The binder covers a largely hydrophobic surface on its target, a bacterial helix-turn-helix protein. Leucine, isoleucine and phenylalanine side chains from the target's helices form the patch, and adjoining loops offer polar side chains and backbone groups for hydrogen bonds. The binder, an 87-residue minibinder, meets this surface with a helix and two strands.

Target sequence: MSDNSIQINVGKQIQKLRESKGLSQQDLAAKCNFEKSNMSRLEAGRVNPTLSTLEKVAKALEVTLIELFSF

Starting binder sequence: SNFRLRIDIVMRSRHRKTGERRVFPLPMEFRVKAPSGSAAVVRDILAKGAKTARKIESFMANELADEEPDFEVVSINHVITLTDLDQ

This is the structural model for those sequences.
Amino acid sequence: MSDNSIQINVGKQIQKLRESKGLSQQDLAAKCNFEKSNMSRLEAGRVNPTLSTLEKVAKALEVTLIELFSF
Amino acid sequence: SNFRLRIDIVMRSRHRKTGERRVFPLPMEFRVKAPSGSAAVVRDILAKGAKTARKIESFMANELADEEPDFEVVSINHVITLTDLDQ
């Protein structure tokens, strides 16, 4: 069962946490070694990231994986 | 009060044809600042932790289905540990 709501909500949580830390999408993408367009798609819930990808994002945001899923 | 919330998830899977077994541990830790150490507050932290754990478990199961279709989930469980850091 594919759960698009988790994918969309994780993307929204990433955006919320990024904005709370004053980072642009470009800033966060650079910290993750991602292209900005890939970060934009991730935040919009238009890609289905792996846990490995989410761990990189969490590390770049200086948050835990728990926090990414606390929506 | 300051708490350490630890969530340990273990997903166990098995290859559908060969029976090969895999174990995927995911230990996680988060510091929680709470208004008190009362039983009601502790229960609330644990309930939210369990809800978060179930979201992550669902994500892990979906990822396995997408990335490793020859494997099936045998079990996926979490253990939540809450430690009062002010004691």
């Amino acid at each position: 069962m594919s759960d698009n709501s988790i994918q969309i909500n994780v993307g929204k949580q990433i955006q919320k946490l990024r904005e709370s830390k004053g980072l642009s999408q470009q800033d966060l993408a650079a910290k993750c070694n991602f292209e900005k367009s890939n970060m934009s798609r991730l935040e919009a819930g238009r890609v289905n990231p792996t846990l490995s990808t989410l761990e990189k994002v969490a590390k770049a945001l200086e948050v835990t994986l728990i926090e990414l899923f606390s929506f | 009060s300051n708490f350490r919330l630890r969530i340990d998830i273990v997903m166990r899977s098995r290859h559908r044809k060969t029976g090969e077994r895999r174990v995927f541990p995911l230990p996680m830790e988060f510091r929680v600042k709470a208004p008190s150490g009362s039983a009601a507050v502790v229960r609330d932290i644990l309930a939210k932790g369990a809800k978060t754990a179930r979201k992550i478990e669902s994500f892990m199961a979906n990822e396995l289905a997408d990335e490793e279709p020859d494997f099936e989930v045998v079990s996926i469980n979490h253990v939540i540990t809450l430690t009062d850091l002010d004691q």

All structures and outcomes here are computed predictions, and none has been tested in the laboratory. Each round makes one substitution in the current lead, the best binder so far, and is judged against it.

## Round 1: I56A

Q: What does I56A, in the binder's helix, do?

A: Predicted binding is weaker, so the starting design stays. I56 rests against target F69, and with alanine the binder cannot be placed reliably. A lone methyl group is probably too short to reach the ring.

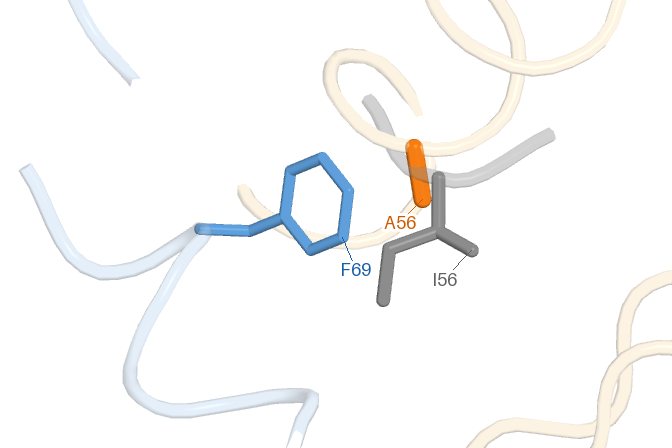
I56A beside target F69, with the old side chain in gray, the new one in orange and the target in blue. Throughout, dashed lines are the polar contacts of just the one model drawn; the text goes by what most predictions agree on, which may be fewer bonds.

## Round 2: I56R

Q: How does a long, charged side chain fare here, in I56R?

A: Predicted affinity falls, and isoleucine is kept. The binder sits differently, and R56 finds no lasting partner to replace target F69. Together with alanine, this suggests that the position needs both bulk and hydrophobicity.

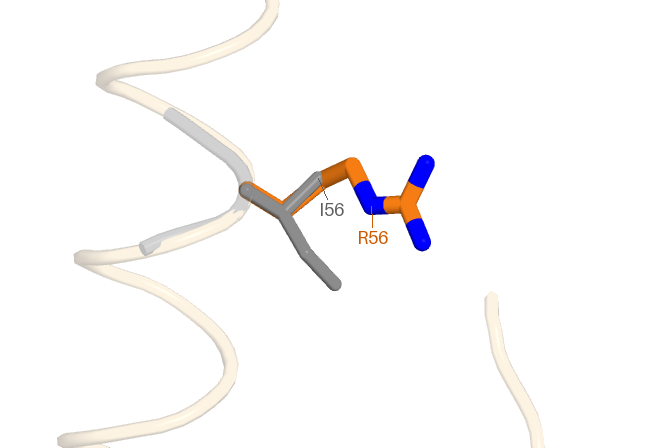
I56R, with the old binder laid onto the new pose and no target residue close enough to draw.

## Round 3: K55F

Q: What happens when K55F puts a ring on the helix?

A: The variant is expected to be a much weaker binder and is dropped. K55 lies against target F71 and hydrogen-bonds to its backbone. Phenylalanine cannot make that bond, which may explain why the modelled complex becomes uncertain.

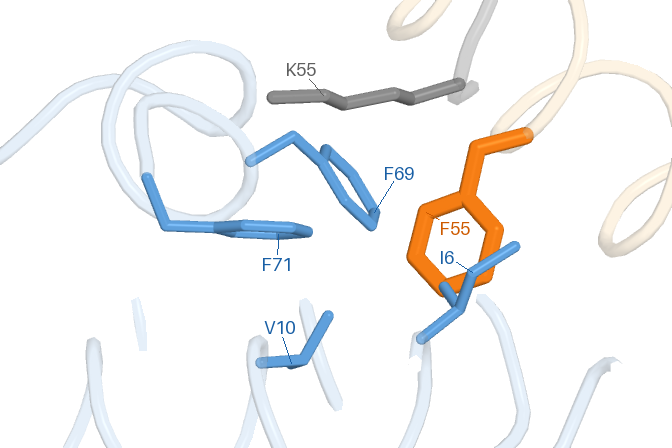
K55F with target I6, V10, F69 and F71.

## Round 4: I7H

Q: How does the binder's first strand respond to I7H?

A: The substitution is predicted to diminish binding, so I7 stays. Isoleucine touches target I66, whereas the histidine variant has no dependable placement. A polar ring is likely a poorer partner for this aliphatic side chain.

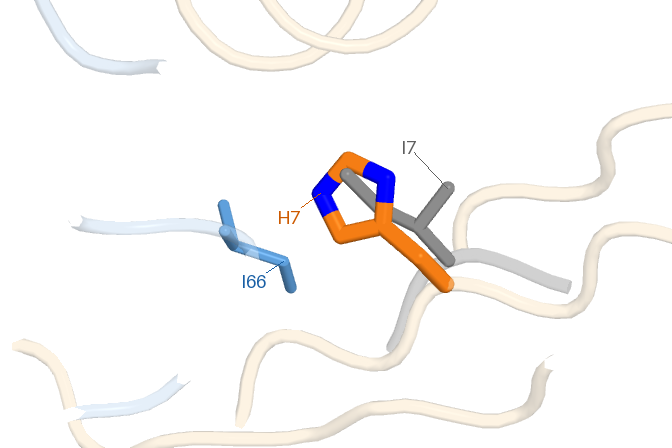
I7H beside target I66.

## Round 5: E63I

Q: What follows when E63I removes a charge from the helix?

A: Predicted affinity falls sharply, and the substitution is discarded. E63 leans on target T50 and hydrogen-bonds to the backbone of target L51. Isoleucine has no side-chain oxygen to accept that bond, and the binder's position becomes unclear.

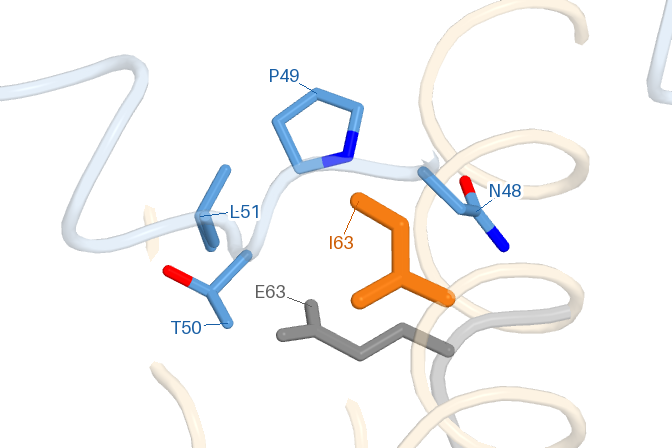
E63I with target N48, P49, T50 and L51.

## Round 6: M60F

Q: What comes of M60F, which exchanges one hydrophobic helix residue for another?

A: Predicted binding is far weaker, so methionine remains. M60 contacts target L51, but phenylalanine yields no trustworthy complex. Perhaps a flexible chain fits where a broad, rigid ring cannot.

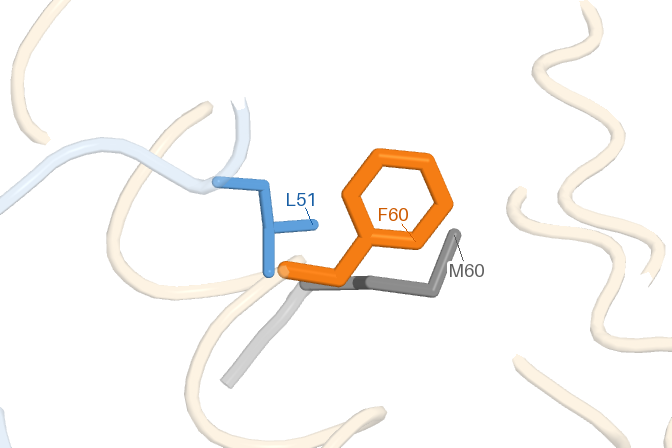
M60F beside target L51.

## Round 7: E63F

Q: How does the aromatic ring of E63F compare with glutamate?

A: It is predicted to diminish binding greatly and is not kept. Glutamate's hold on target T50 and L51 gives way to an uncertain arrangement. Extra hydrophobic surface apparently cannot make up for the backbone hydrogen bond.

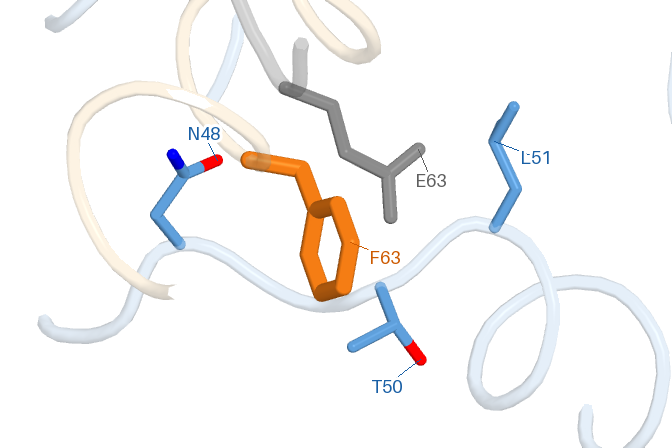
E63F with target N48, T50 and L51.

## Round 8: E63L

Q: And what about leucine, in E63L?

A: A much weaker binder is expected, and E63 stays. The variant has no reliable fit against target T50 and L51. Leucine suits helices better than isoleucine does, so the missing polar group is a likelier cause than poor helix formation.

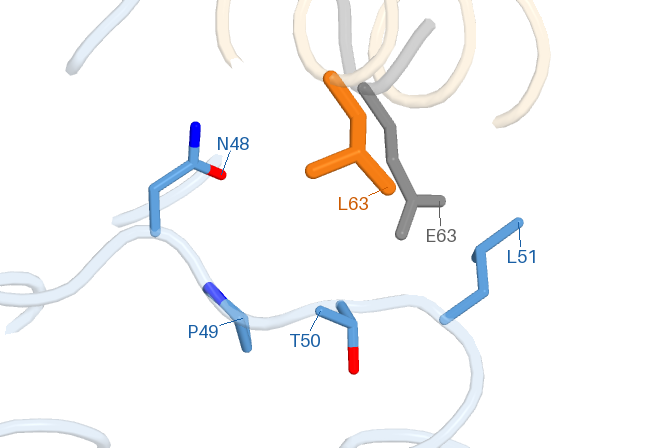
E63L with target N48, P49, T50 and L51.

## Round 9: D66N

Q: What happens when D66N turns an acid on the helix into an amide?

A: Predicted affinity rises greatly, and this variant becomes the current lead. D66 hydrogen-bonds to target N48, while N66 only grazes it, so the contacts do not explain the gain. Shedding a negative charge here may matter more than keeping the bond.

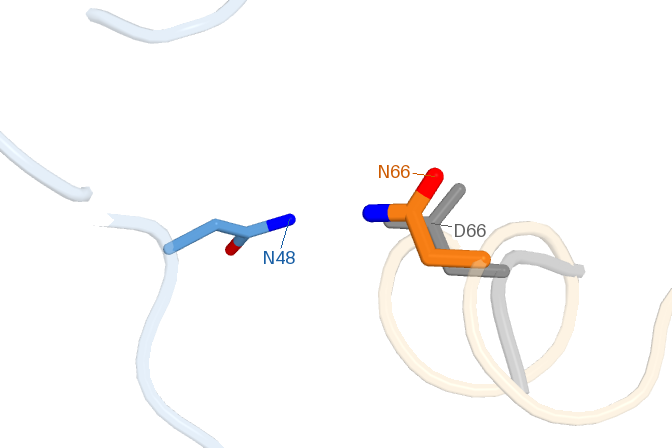
D66N beside target N48.

## Round 10: S58R

Q: What is the effect of lengthening a helix side chain with S58R?

A: It is predicted to boost binding, and it joins D66N in the current lead. Serine makes no consistent contact, but arginine reaches target I6. The hydrocarbon part of its long side chain may cover the isoleucine while the charged tip stays in water.

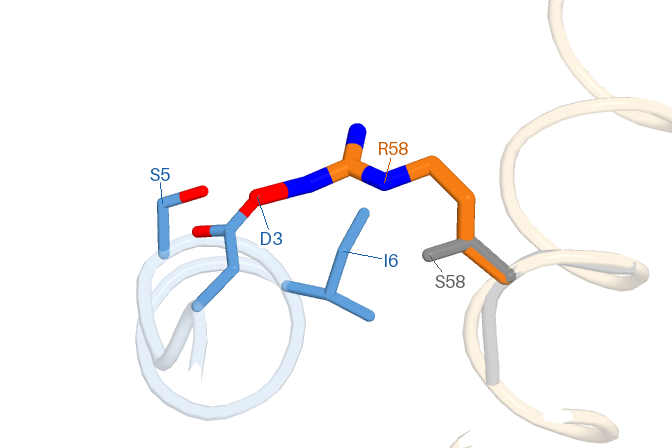
S58R with target D3, S5 and I6.

## Round 11: E63R

Q: What does the charge reversal E63R do?

A: Predicted binding is much weaker, so the current lead stands. R63 touches target P49 and T50 but lacks the hydrogen bond to the L51 backbone, presumably because arginine is a donor where an acceptor is needed. Binder F59 and E67 also lose target T50. New hydrogen bonds, from binder N62 to the backbone of target D3 and from binder N66 to target S2, do not compensate.

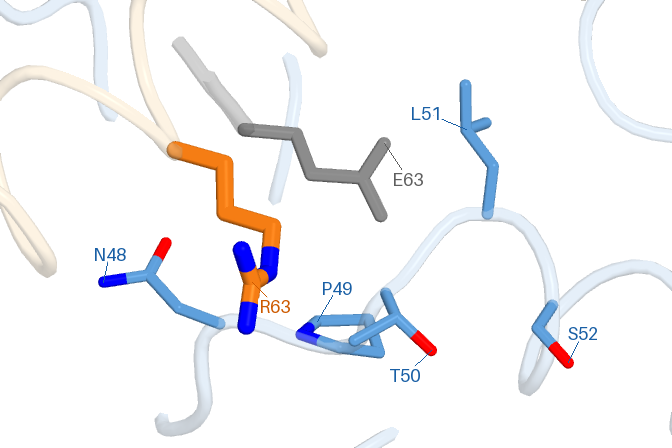
E63R with target N48, P49, T50, L51 and S52.

## Round 12: F59V

Q: How does the smaller helix residue of F59V fare?

A: Predicted affinity falls steeply, and F59 is retained. Its ring nestles among target I6, P49, T50, L51, L54 and F69, of which valine reaches only L54 and F69. Binder F30 gains target L65 and binder K55 gains target F69, but binder I7 and M28 both lose target I66, and M28 loses L65 too. Underfilling this site seems to shift the wider interface.

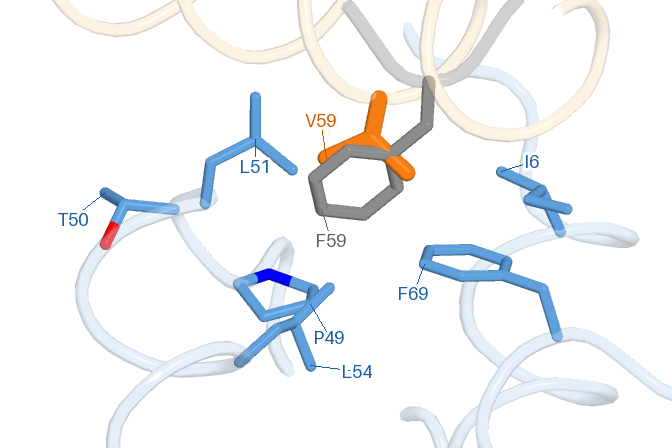
F59V with target I6, P49, T50, L51, L54 and F69.

## Round 13: T52R

Q: What results from T52R, earlier in the helix?

A: This variant is expected to be a far weaker binder and is set aside. T52 tucks against target I66 and F69, and with arginine the docking is unresolved. A long, charged side chain may crowd these hydrophobic neighbours.

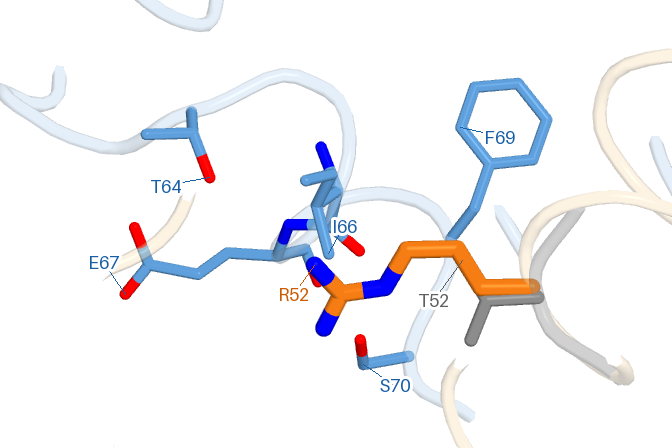
T52R laid onto the earlier design's pose, with target T64, I66, E67, F69 and S70.

## Round 14: F59L

Q: How does leucine compare with the ring, in F59L?

A: Predicted binding is far weaker, so phenylalanine stays. L59 keeps target I6 and F69 but misses P49, T50, L51 and L54, and binder I7, M28 and F30 also lose contacts. As with valine, hydrophobicity seems insufficient without the ring's size and shape.

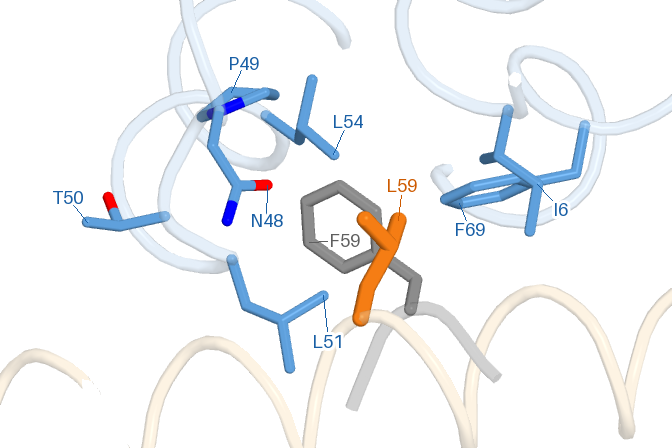
F59L with target I6, N48, P49, T50, L51, L54 and F69.

## Round 15: E63L

Q: What does E63L do now that D66N and S58R are present?

A: Again predicted affinity falls sharply, and glutamate is kept. The hydrogen bond to the backbone of target L51 cannot form, and no credible binding arrangement emerges. The need for E63 appears to hold in both backgrounds.

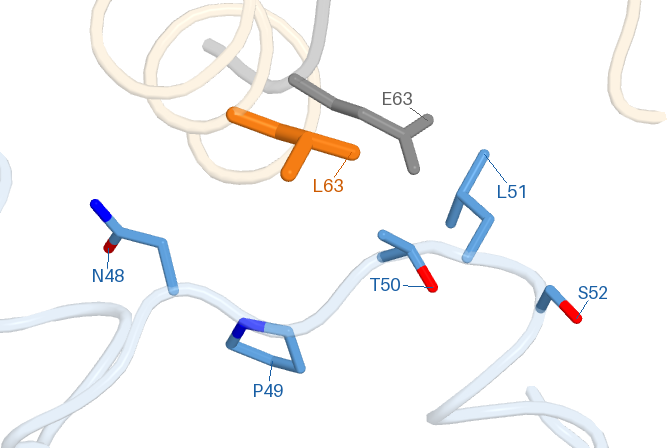
E63L with target N48, P49, T50, L51 and S52.

## Round 16: K55N

Q: What happens when K55N puts a short amide in place of lysine?

A: Predicted binding is much stronger, and K55N enters the current lead. Like lysine, N55 touches target I6 and F71 and bonds to the F71 backbone. It also contacts target F69 and bonds to that backbone, while binder T52 gains a hydrogen bond to target S70. An amide can both donate and accept, so it probably matches this stretch better than lysine, which only donates, or phenylalanine, which does neither.

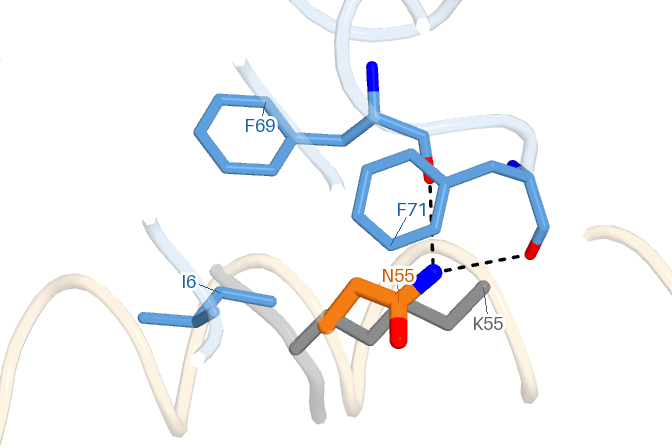
K55N with target I6, F69 and F71.

## Round 17: F24T

Q: How does the binder's second strand take F24T?

A: Predicted affinity is about the same, and the current lead is unchanged. F24 touches target L51, whereas threonine makes no persistent contact. The ring may be dispensable because other binder residues also cover that leucine.

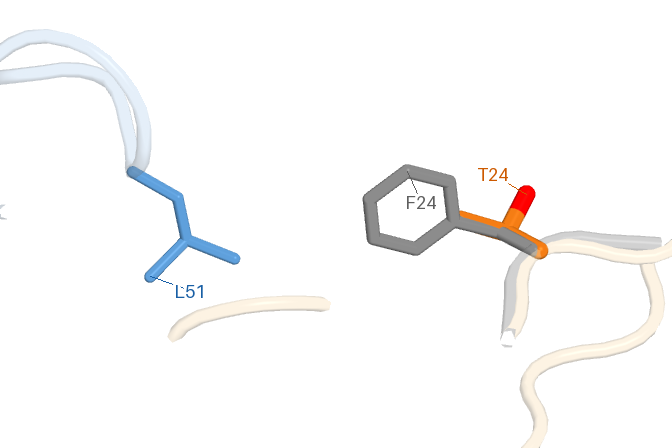
F24T beside target L51.

## Round 18: F30L

Q: What does F30L do further along that strand?

A: Predicted binding holds roughly level, and F30 stays. Both side chains lie against target T64, I66 and E67, suggesting that leucine offers enough hydrophobic surface here without a ring.

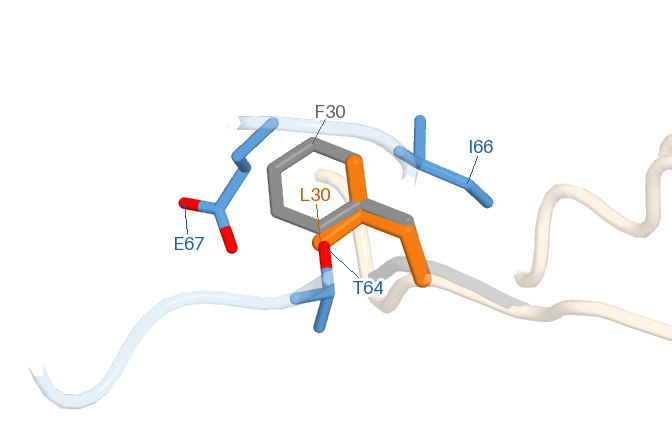
F30L with target T64, I66 and E67.

## Round 19: F24M

Q: How does the flexible side chain of F24M fare?

A: The variant is expected to bind about as well and is not adopted. Methionine does not maintain the contact with target L51, and binder L26 loses it too. As with threonine, the strand's contact with this leucine seems to count for little.

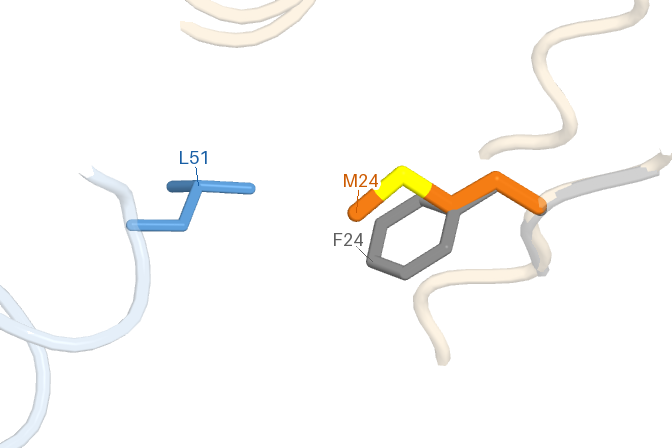
F24M beside target L51.

## The resulting design

The best design overall carries D66N, S58R and K55N, and its predicted binding is far stronger than that of the start.

Final binder sequence: SNFRLRIDIVMRSRHRKTGERRVFPLPMEFRVKAPSGSAAVVRDILAKGAKTARNIERFMANELANEEPDFEVVSINHVITLTDLDQ

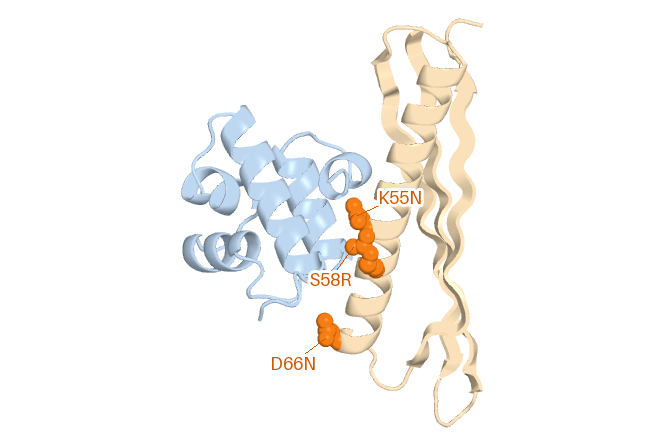
The whole final complex, with the target in pale blue, the binder in pale orange and the side chains from K55N, S58R and D66N as orange spheres.

The predictions favor an interface carried mainly by the binder's helix. Position 59 wants phenylalanine to span target P49, T50, L51, L54 and F69. On either side, polar groups grip the target's backbone: glutamate at 63 bonds to target L51, and asparagine at 55 to target F69 and F71. Neutral asparagine is preferred to aspartate at 66. Arginine is preferred to serine at 58, although its contact with target I6 is not a steady feature of the final complex.

Around these, the predictions favor compact threonine at 52, hydrophobic isoleucine at 56 and flexible methionine at 60. On the strands, binder I7, M28 and F30 cover target I66 and its neighbours. Position 30 tolerates leucine, and position 24 accepts threonine or methionine.

The changes to avoid, by these predictions, are smaller aliphatic residues at 56 or 59, hydrophobic or positive residues at 63, phenylalanine at 55 or 60, arginine at 52 or 56, and histidine at 7. Even on this greasy surface, they favor hydrophobic side chains that fit closely, with hydrogen-bonding groups where the target's backbone is exposed.